# An antibody Fv against a DUF2187 domain protein

The binder, an antibody Fv, covered a patch of helix, loop and strand on a DUF2187 domain-containing protein from Bacillales. This surface mixed aromatic rings and prolines, which offer nonpolar faces, with side chains and backbone groups able to form hydrogen bonds.

Target sequence: MKNVKTKLTQHEAVVSIGDKKTVINIEKFQIPPDHLFNDVAFGSIVKFDVVDNHLVASVGGQITPAMFIGTIEISYEFKDKMYQAKKIEFKSE

Starting binder: VH: QVQLVQSGAEVKKPGASVKVSCKASGYTFTDSLINWVRQAPGQGLEWMGEIYPGKGSTYYDEKFQGRVTMTRDTSISTAYMELSRLRSDDTAVYYCARKESNGGRALDYWGQGTTVTVSS VL: DIQMTQSPSFLSASVGDRVTITCRASQSIGSYLAWYQQKPEKAPKRLIYKASNLASGVPSRFSGSGSGTEFTLTISSLQPEDFATYYCQQSAYLPATFGQGTKLEIK

Computed backbone of the complex, before any changes:
Amino acid sequence: MKNVKTKLTQHEAVVSIGDKKTVINIEKFQIPPDHLFNDVAFGSIVKFDVVDNHLVASVGGQITPAMFIGTIEISYEFKDKMYQAKKIEFKSE
Amino acid sequence: QVQLVQSGAEVKKPGASVKVSCKASGYTFTDSLINWVRQAPGQGLEWMGEIYPGKGSTYYDEKFQGRVTMTRDTSISTAYMELSRLRSDDTAVYYCARKESNGGRALDYWGQGTTVTVSS
Amino acid sequence: DIQMTQSPSFLSASVGDRVTITCRASQSIGSYLAWYQQKPEKAPKRLIYKASNLASGVPSRFSGSGSGTEFTLTISSLQPEDFATYYCQQSAYLPATFGQGTKLEIK
């Protein structure tokens, strides 16, 4: 995602969307450091919900094969004959 | 269909080592963690450790640290667990199981188990 | 390490009964609790993941609840095929410890 910036260390995961920054302390989960990905991965798992003029896509943020730290939710509206992103937010777990 | 197929039963003497294999099919082997769990006769389930096949990295329960080695061969989608310096209380059924990668973290598919008998 | 304690360790009940098995964690594990069913000489089978989610193919008479330190597995109307040993497991932290098991016998 163009508007999403991430950082992953043994201590924390950071997700930034525009001016909003979410910091998640991951030390408490006692994750084997070698299991960590190089960065927060947003996979190809896309959930779509459709409610009239709204399309909502959800993408999970993952730091190991088994650990998710939250999701990016993208709300789209149908405007001018195309879906346009209305809102992008990260929801921590 | 997801399937984990383990190697056959083993009979060992105290002091020996055993290496159990676990061949995975029906999914991308490198995308999910593999756990090893054992069960002594008439006893409960005991978590031993896990391996991340994508990187080869492992985590072992302290009880087995220094005696257990978990490895994998990604070219044949196979995980291995080796337990050394066997003693009679290592007699158990050894299972491999896949950890969910959808956020649930449960063990969703299990191998059939490998019986290891350690007797003098 | 997190200790998981199940109760009861042994339970005898009749077909049609409502059965509840509890699992207590020595510290909070959030909702990262799974339930497994194991029949003699078989590998365990996942019943419930993330405390309350029913695994695919598991009959709807099984349900799970709880969060934090106390969790329950409920069988709403016991069937003959439910004779088994049941285990909880936490996966919030490594090592991902199991409860000691509950052996359920049908009268």
């Amino acid at each position: 995602m163009k508007n999403v910036k991430t950082k992953l260390t043994q201590h924390e995961a950071v997700v930034s969307i525009g001016d909003k920054k979410t910091v998640i302390n991951i030390e408490k989960f006692q994750i084997p450091p070698d299991h960590l990905f190089n960065d927060v991965a947003f996979g190809s798992i896309v959930k779509f919900d459709v409610v009239d003029n709204h399309l909502v896509a959800s993408v999970g943020g993952q730091i190991t094969p088994a650990m998710f730290i939250g999701t990016i939710e993208i709300s789209y509206e149908f405007k001018d004959k195309m879906y346009q992103a209305k809102k992008i937010e990260f929801k921590s777990e | 269909q997801v399937q984990l197929v383990q190697s056959g039963a083993e009979v060992k003497k105290p002091g020996a080592s055993v290496k159990v294999s676990c061949k995975a099919s029906g999914y991308t082997f490198t995308d999910s963690l593999i756990n090893w769990v054992r069960q002594a006769p008439g006893q409960g389930l005991e978590w031993m450790g896990e391996i991340y096949p994508g990187k080869g990295s492992t985590y072992y329960d302290e009880k087995f640290q220094g005696r257990v080695t978990m490895t994998r061969d990604t070219s044949i989608s196979t995980a291995y667990m080796e337990l050394s310096r066997l003693r009679s209380d290592d007699t158990a059924v050894y299972y491999c199981a896949r950890k969910e990668s959808n956020g649930g973290r449960a063990l969703d598919y299990w191998g059939q188990g490998t019986t290891v008998t350690v007797s003098s | 390490d997190i200790q998981m304690t199940q109760s009861p360790s042994f339970l005898s009940a009749s077909v049609g009964d409502r059965v509840t098995i509890t699992c207590r964690a020595s510290q909070s594990i959030g909702s990262y609790l799974a339930w497994y069913q194991q029949k003699p000489e078989k590998a365990p089978k996942r019943l419930i993941y993330k405390a309350s989610n029913l695994a695919s193919g598991v009959p709807s008479r099984f349900s799970g609840s709880g969060s934090g330190t106390e969790f329950t597995l409920t069988i709403s109307s016991l069937q003959p095929e439910d004779f088994a040993t049941y285990y909880c497991q936490q996966s919030a932290y490594l090592p991902a410890t199991f409860g000691q098991g509950t052996k359920l016998e049908i009268k």

Residues are numbered sequentially along each chain. The patch consisted mainly of two target segments, one around P32 and H35 and the other around P65, together with target E93. All structures and binding effects described here were computed, and none was measured. Each mutant was made from the best design so far, called the reference, and compared with it.

## The light-chain CDR3 loop and the heavy-chain face

The first mutant combined light-chain A92->F and L94->Y. The alanine had made no steady contact with the target, while the leucine had rested against target P32. In this binder, the pair was predicted to boost binding.

Light-chain F92 now lay against target F29. Light-chain Y94 extended over target Q30, I31 and P32 and formed a backbone-to-backbone hydrogen bond with F29, while light-chain Y93 reached target K28. The larger rings probably covered this segment more fully, although neither swap could be credited alone. Both were carried into the new reference.

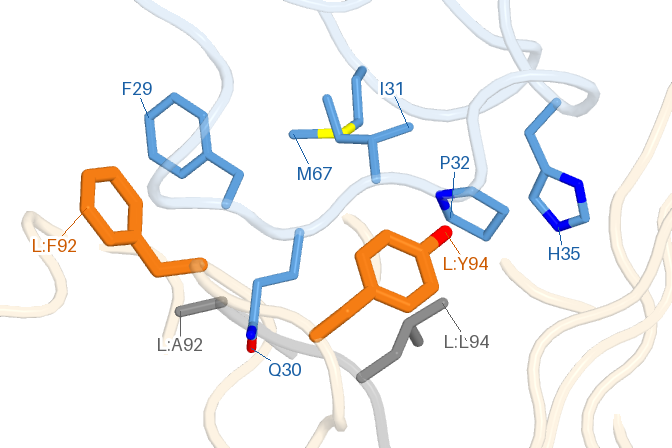
Light-chain A92->F and L94->Y beside target F29, Q30, I31 and P32, with old side chains gray, new ones orange and target residues blue. Throughout, dashed lines are the polar contacts of just the one model drawn; the description keeps to bonds found in a majority of the models.

Heavy-chain L33->A was next paired with light-chain Y94->N. The leucine had touched target H35 and P65, and the tyrosine had spanned target F29 to P32. What these swaps did to predicted binding was weaken it greatly. No reliable complex emerged, perhaps because shortening both side chains removed too much contact surface. The reference stood.

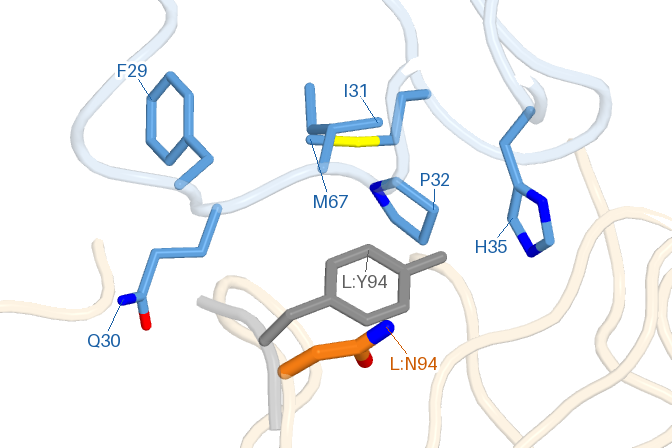
Light-chain Y94->N, overlaid on the reference pose, near target F29 to P32.

Another mutant carried heavy-chain K99->E and light-chain L33->F. The lysine had leaned on target A66, whereas the leucine had no regular target partner. Computed affinity came out far behind that of the reference, and the pair was dropped. The binder could not be placed with confidence, so either the charge reversal or the added light-chain bulk might have been responsible.

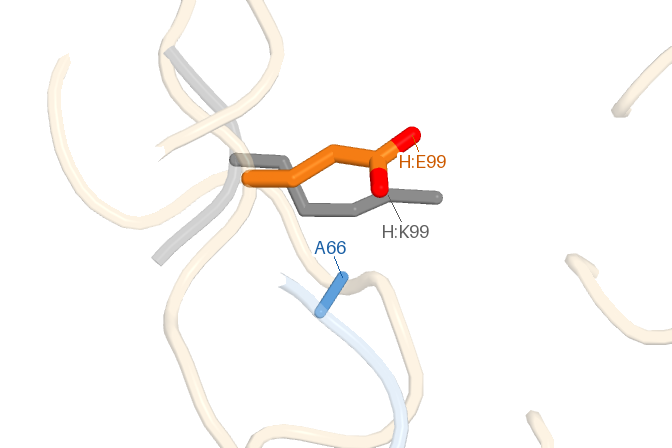
Heavy-chain K99->E beside target A66.

Heavy-chain Y59->R and S101->M replaced a ring lying against target P32 and a serine hydrogen-bonded to the backbone of target P65. For this mutant, the modelled interface bound worse.

The arginine kept the P32 contact and hydrogen-bonded to both the backbone and side chain of target Q30, but light-chain Y94 lost its packing against Q30. The methionine only grazed target P65 and F68. The new bonds apparently did not repay what was lost, and neither swap was kept.

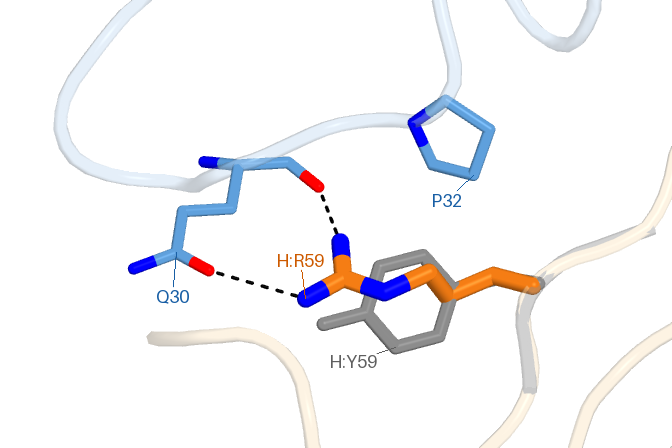
Heavy-chain Y59->R with target Q30 and P32.

Heavy-chain K99->M and light-chain Y94->I put aliphatic side chains in place of the lysine on target A66 and the tyrosine along target F29 to P32. The binding prediction was a large loss. With no dependable bound structure, contacts could not explain it, though the missing charge and the missing ring were both plausible causes. The reference was unchanged.

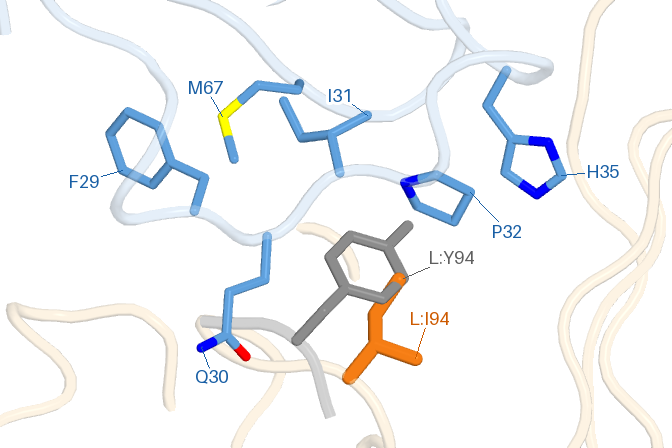
Light-chain Y94->I near target F29 to P32, H35 and M67.

## Around target H35, P32 and P65

Heavy-chain L33->Y enlarged the side chain that touched target H35 and P65. In this binder, the swap was predicted to reduce binding sharply.

The tyrosine hydrogen-bonded to target H35 and packed against H35, P65 and A66, and the backbone of heavy-chain T58 also bonded to H35. However, that histidine lost its hydrogen bonds to heavy-chain E50 and S57 and its packing with heavy-chain Y52. The ring seemed to gain its contacts by disrupting a better arrangement, and the leucine stayed.

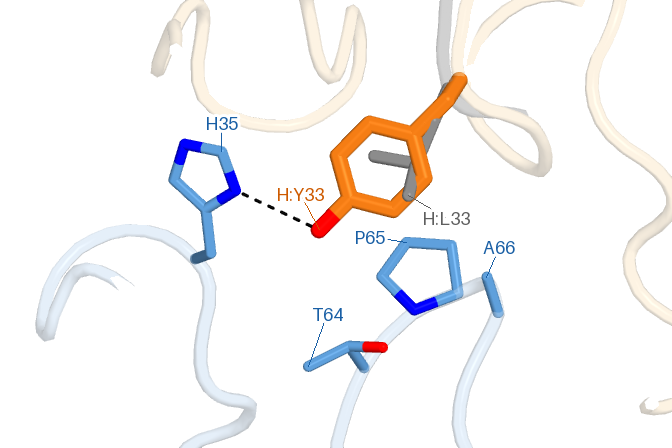
Heavy-chain L33->Y among target H35, T64, P65 and A66.

Light-chain Y94->N was then tried alone, removing the ring that covered target Q30, I31 and P32. Its computed effect was to weaken binding.

The asparagine merely brushed target F29 and Q30. Light-chain Y93 traded target K28 for Q30, while heavy-chain K55 and S101 lost hydrogen bonds to the target backbone at D34 and P65, respectively. The tyrosine, which was retained, may therefore have helped seat both chains. The setback was milder than when heavy-chain L33->A accompanied it, suggesting that the alanine had added its own cost.

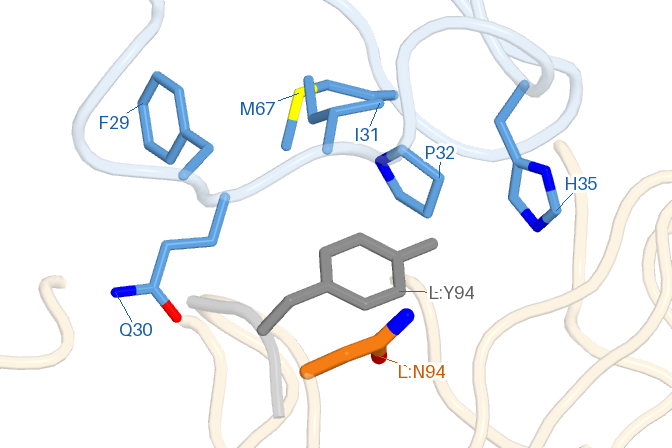
Light-chain Y94->N facing target F29, Q30, I31 and P32.

Heavy-chain S101->N replaced the serine bonded to the backbone of target P65. The mutant's predicted affinity came out about even with the reference. The asparagine made only glancing contacts with target Q62, P65, A66 and F68, so the serine's bond appeared dispensable in this setting. The swap was not adopted.

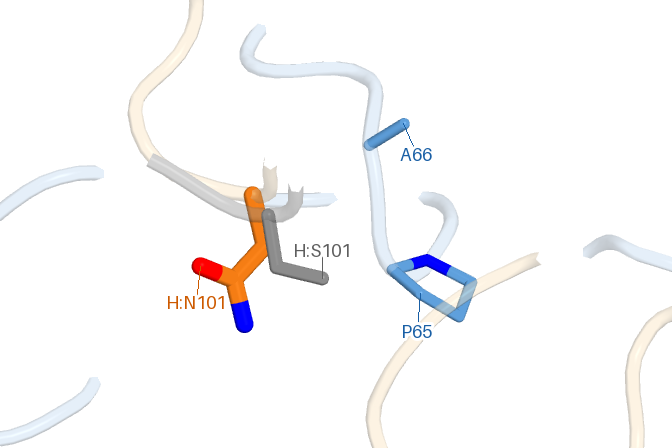
Heavy-chain S101->N next to target P65 and A66.

## The heavy-chain CDR2 region

Heavy-chain E50->L exchanged a carboxylate hydrogen-bonded to target H35 for a nonpolar side chain. The resulting interface was expected to bind far worse. No trustworthy pose was obtained, possibly because leucine offered the histidine no polar partner. The glutamate remained.

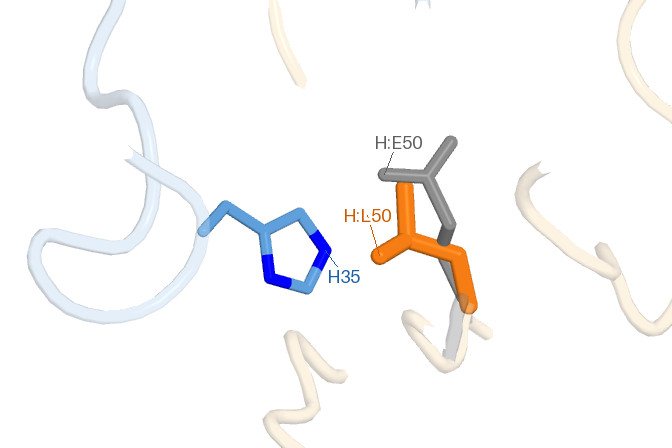
Heavy-chain E50->L, overlaid on the reference pose, beside target H35.

Heavy-chain E50->S replaced the same partner of target H35 with a small polar residue. The computed verdict on binding was a large loss, and the swap was discarded. The bound arrangement was again uncertain. Together, the two substitutions suggested that polarity alone was insufficient and that glutamate's reach, charge or both mattered.

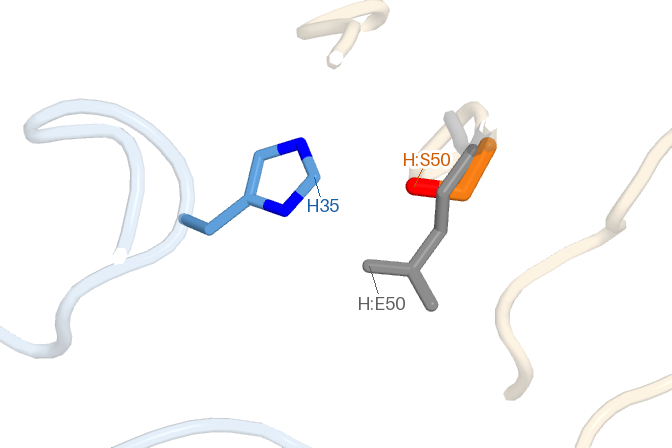
Heavy-chain E50->S with target H35.

Heavy-chain Y52->T and S101->F changed a ring resting on target H35 and P65 and the serine bonded to the P65 backbone. In this binder, the pair greatly reduced predicted binding and was set aside. The complex could not be modelled confidently. Loss of aromatic cover was a plausible cause, but so was crowding by the new phenylalanine.

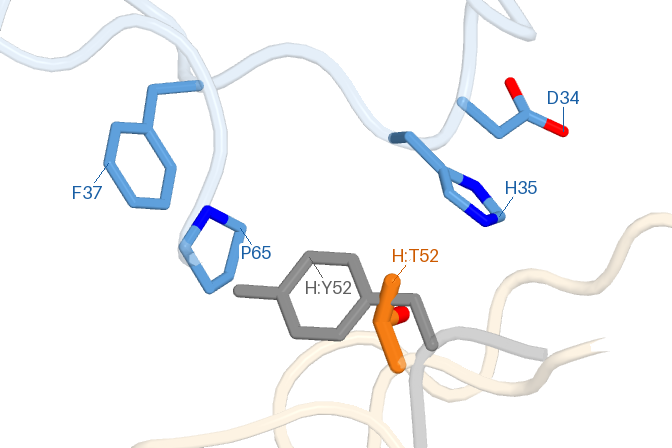
Heavy-chain Y52->T near target D34, H35, F37 and P65.

## The CDR3 loops and the target's helical residues

Heavy-chain A106->S added a hydroxyl at a position without steady target contact. What it did to modelled binding was strengthen it, and the mutant became the reference. The serine made no steady contact either, so the contacts did not explain the gain. An effect on loop shape was one possibility.

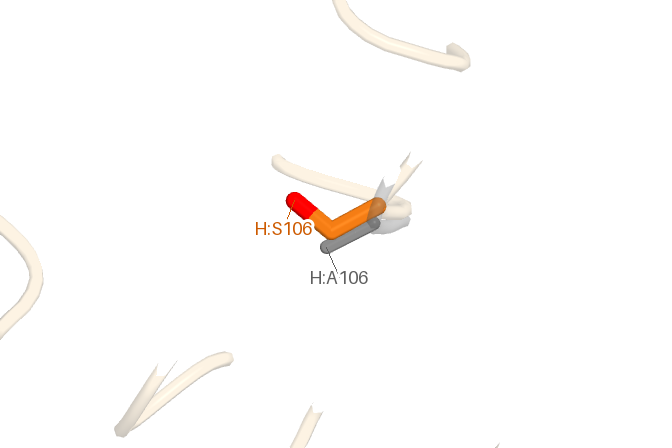
Heavy-chain A106->S, with no target residue near enough to be drawn.

Light-chain Y93->Q replaced a ring lying against target K28 and F29. Set against the reference, its predicted affinity came out ahead.

The glutamine hydrogen-bonded to target Q30 and the backbone of K28 while packing against F29 and Q30. Light-chain F92 now reached target K28, and light-chain Y94 gained a backbone hydrogen bond to target Q30 and contact with target M67. A flexible amide probably matched these polar groups better and let the flanking rings settle closer. This swap was carried forward.

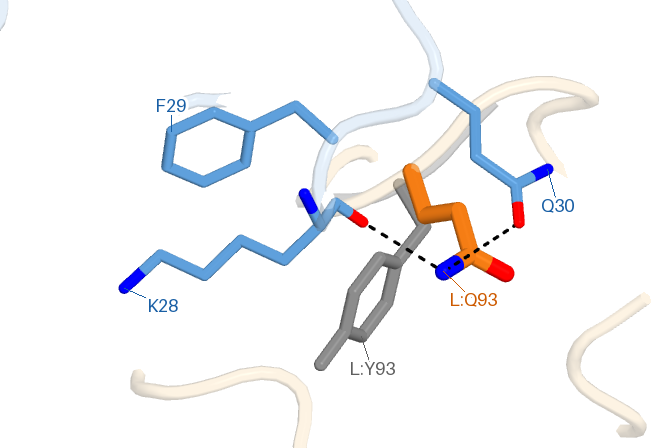
Light-chain Y93->Q beside target K28, F29 and Q30.

Heavy-chain K99->H came with light-chain Y94->W. The lysine had touched target A66, and the tyrosine had engaged target F29 to P32 and M67. For this mutant, the interface was computed to bind far worse.

Both new residues kept most of the old contacts, and some packing was added elsewhere. However, the hydrogen bonds from light-chain position 94 to target Q30, heavy-chain S101 to target P65 and light-chain Y32 to target E93 disappeared, and heavy-chain R105 shifted from target M67 to A66. Extra packing apparently could not offset these changes, though neither swap could be singled out. The reference held.

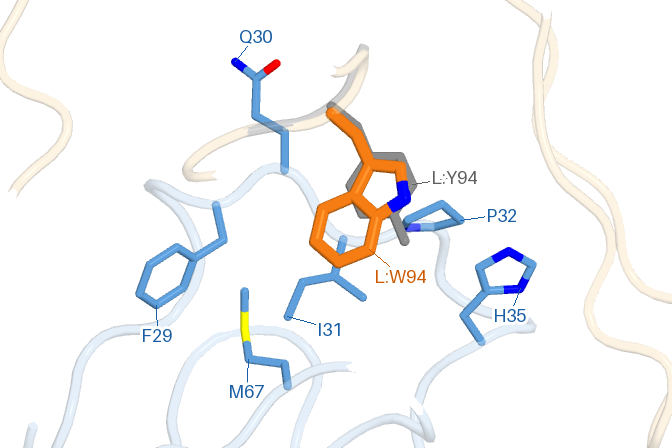
Light-chain Y94->W near target F29 to P32 and M67.

Heavy-chain S57->H altered a serine that touched target D34 and hydrogen-bonded to its backbone and to target H35. The binding prediction was a large loss.

The new histidine preserved the D34 contacts but lacked the bond to H35. Heavy-chain K55 also lost its bonds to the target backbone at D34 and L36, as did heavy-chain S101 at P65. The ring was probably too large for this polar site, and the serine was kept.

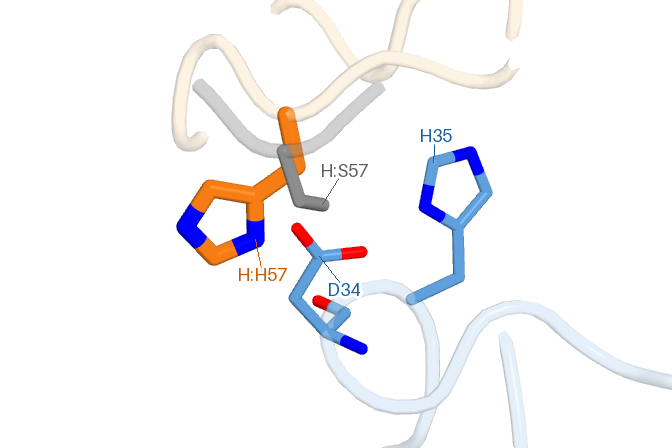
Heavy-chain S57->H beside target D34 and H35.

## The interface as a whole

The best design carried light-chain A92->F, Y93->Q and L94->Y with heavy-chain A106->S. It was predicted to bind far better than the starting binder, and its interface was modelled with confidence.

Final binder: VH: QVQLVQSGAEVKKPGASVKVSCKASGYTFTDSLINWVRQAPGQGLEWMGEIYPGKGSTYYDEKFQGRVTMTRDTSISTAYMELSRLRSDDTAVYYCARKESNGGRSLDYWGQGTTVTVSS VL: DIQMTQSPSFLSASVGDRVTITCRASQSIGSYLAWYQQKPEKAPKRLIYKASNLASGVPSRFSGSGSGTEFTLTISSLQPEDFATYYCQQSFQYPATFGQGTKLEIK

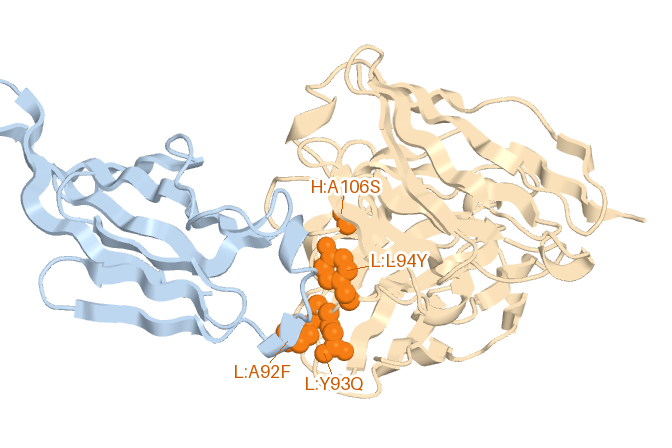
The final complex, with the target pale blue, the binder pale orange and side chains that differ from the start as orange spheres.

Along target K28 to P32, the predictions favored a hydrogen-bonding amide between two aromatic rings: light-chain F92, Q93 and Y94. Around target H35, they favored a medium aliphatic residue at heavy-chain 33, glutamate at 50 and a small hydroxyl at 57. Serine was preferred at heavy-chain 106 despite lacking steady target contact, and heavy-chain 101 accepted serine or asparagine. Keeping heavy-chain Y52, Y59 and K99 also looked prudent, although each was changed only alongside another swap.

The predictions argued against shrinking light-chain Y94, removing the heavy-chain E50 carboxylate or crowding target H35 with new rings. Added contacts were a poor bargain when established hydrogen bonds were lost with them.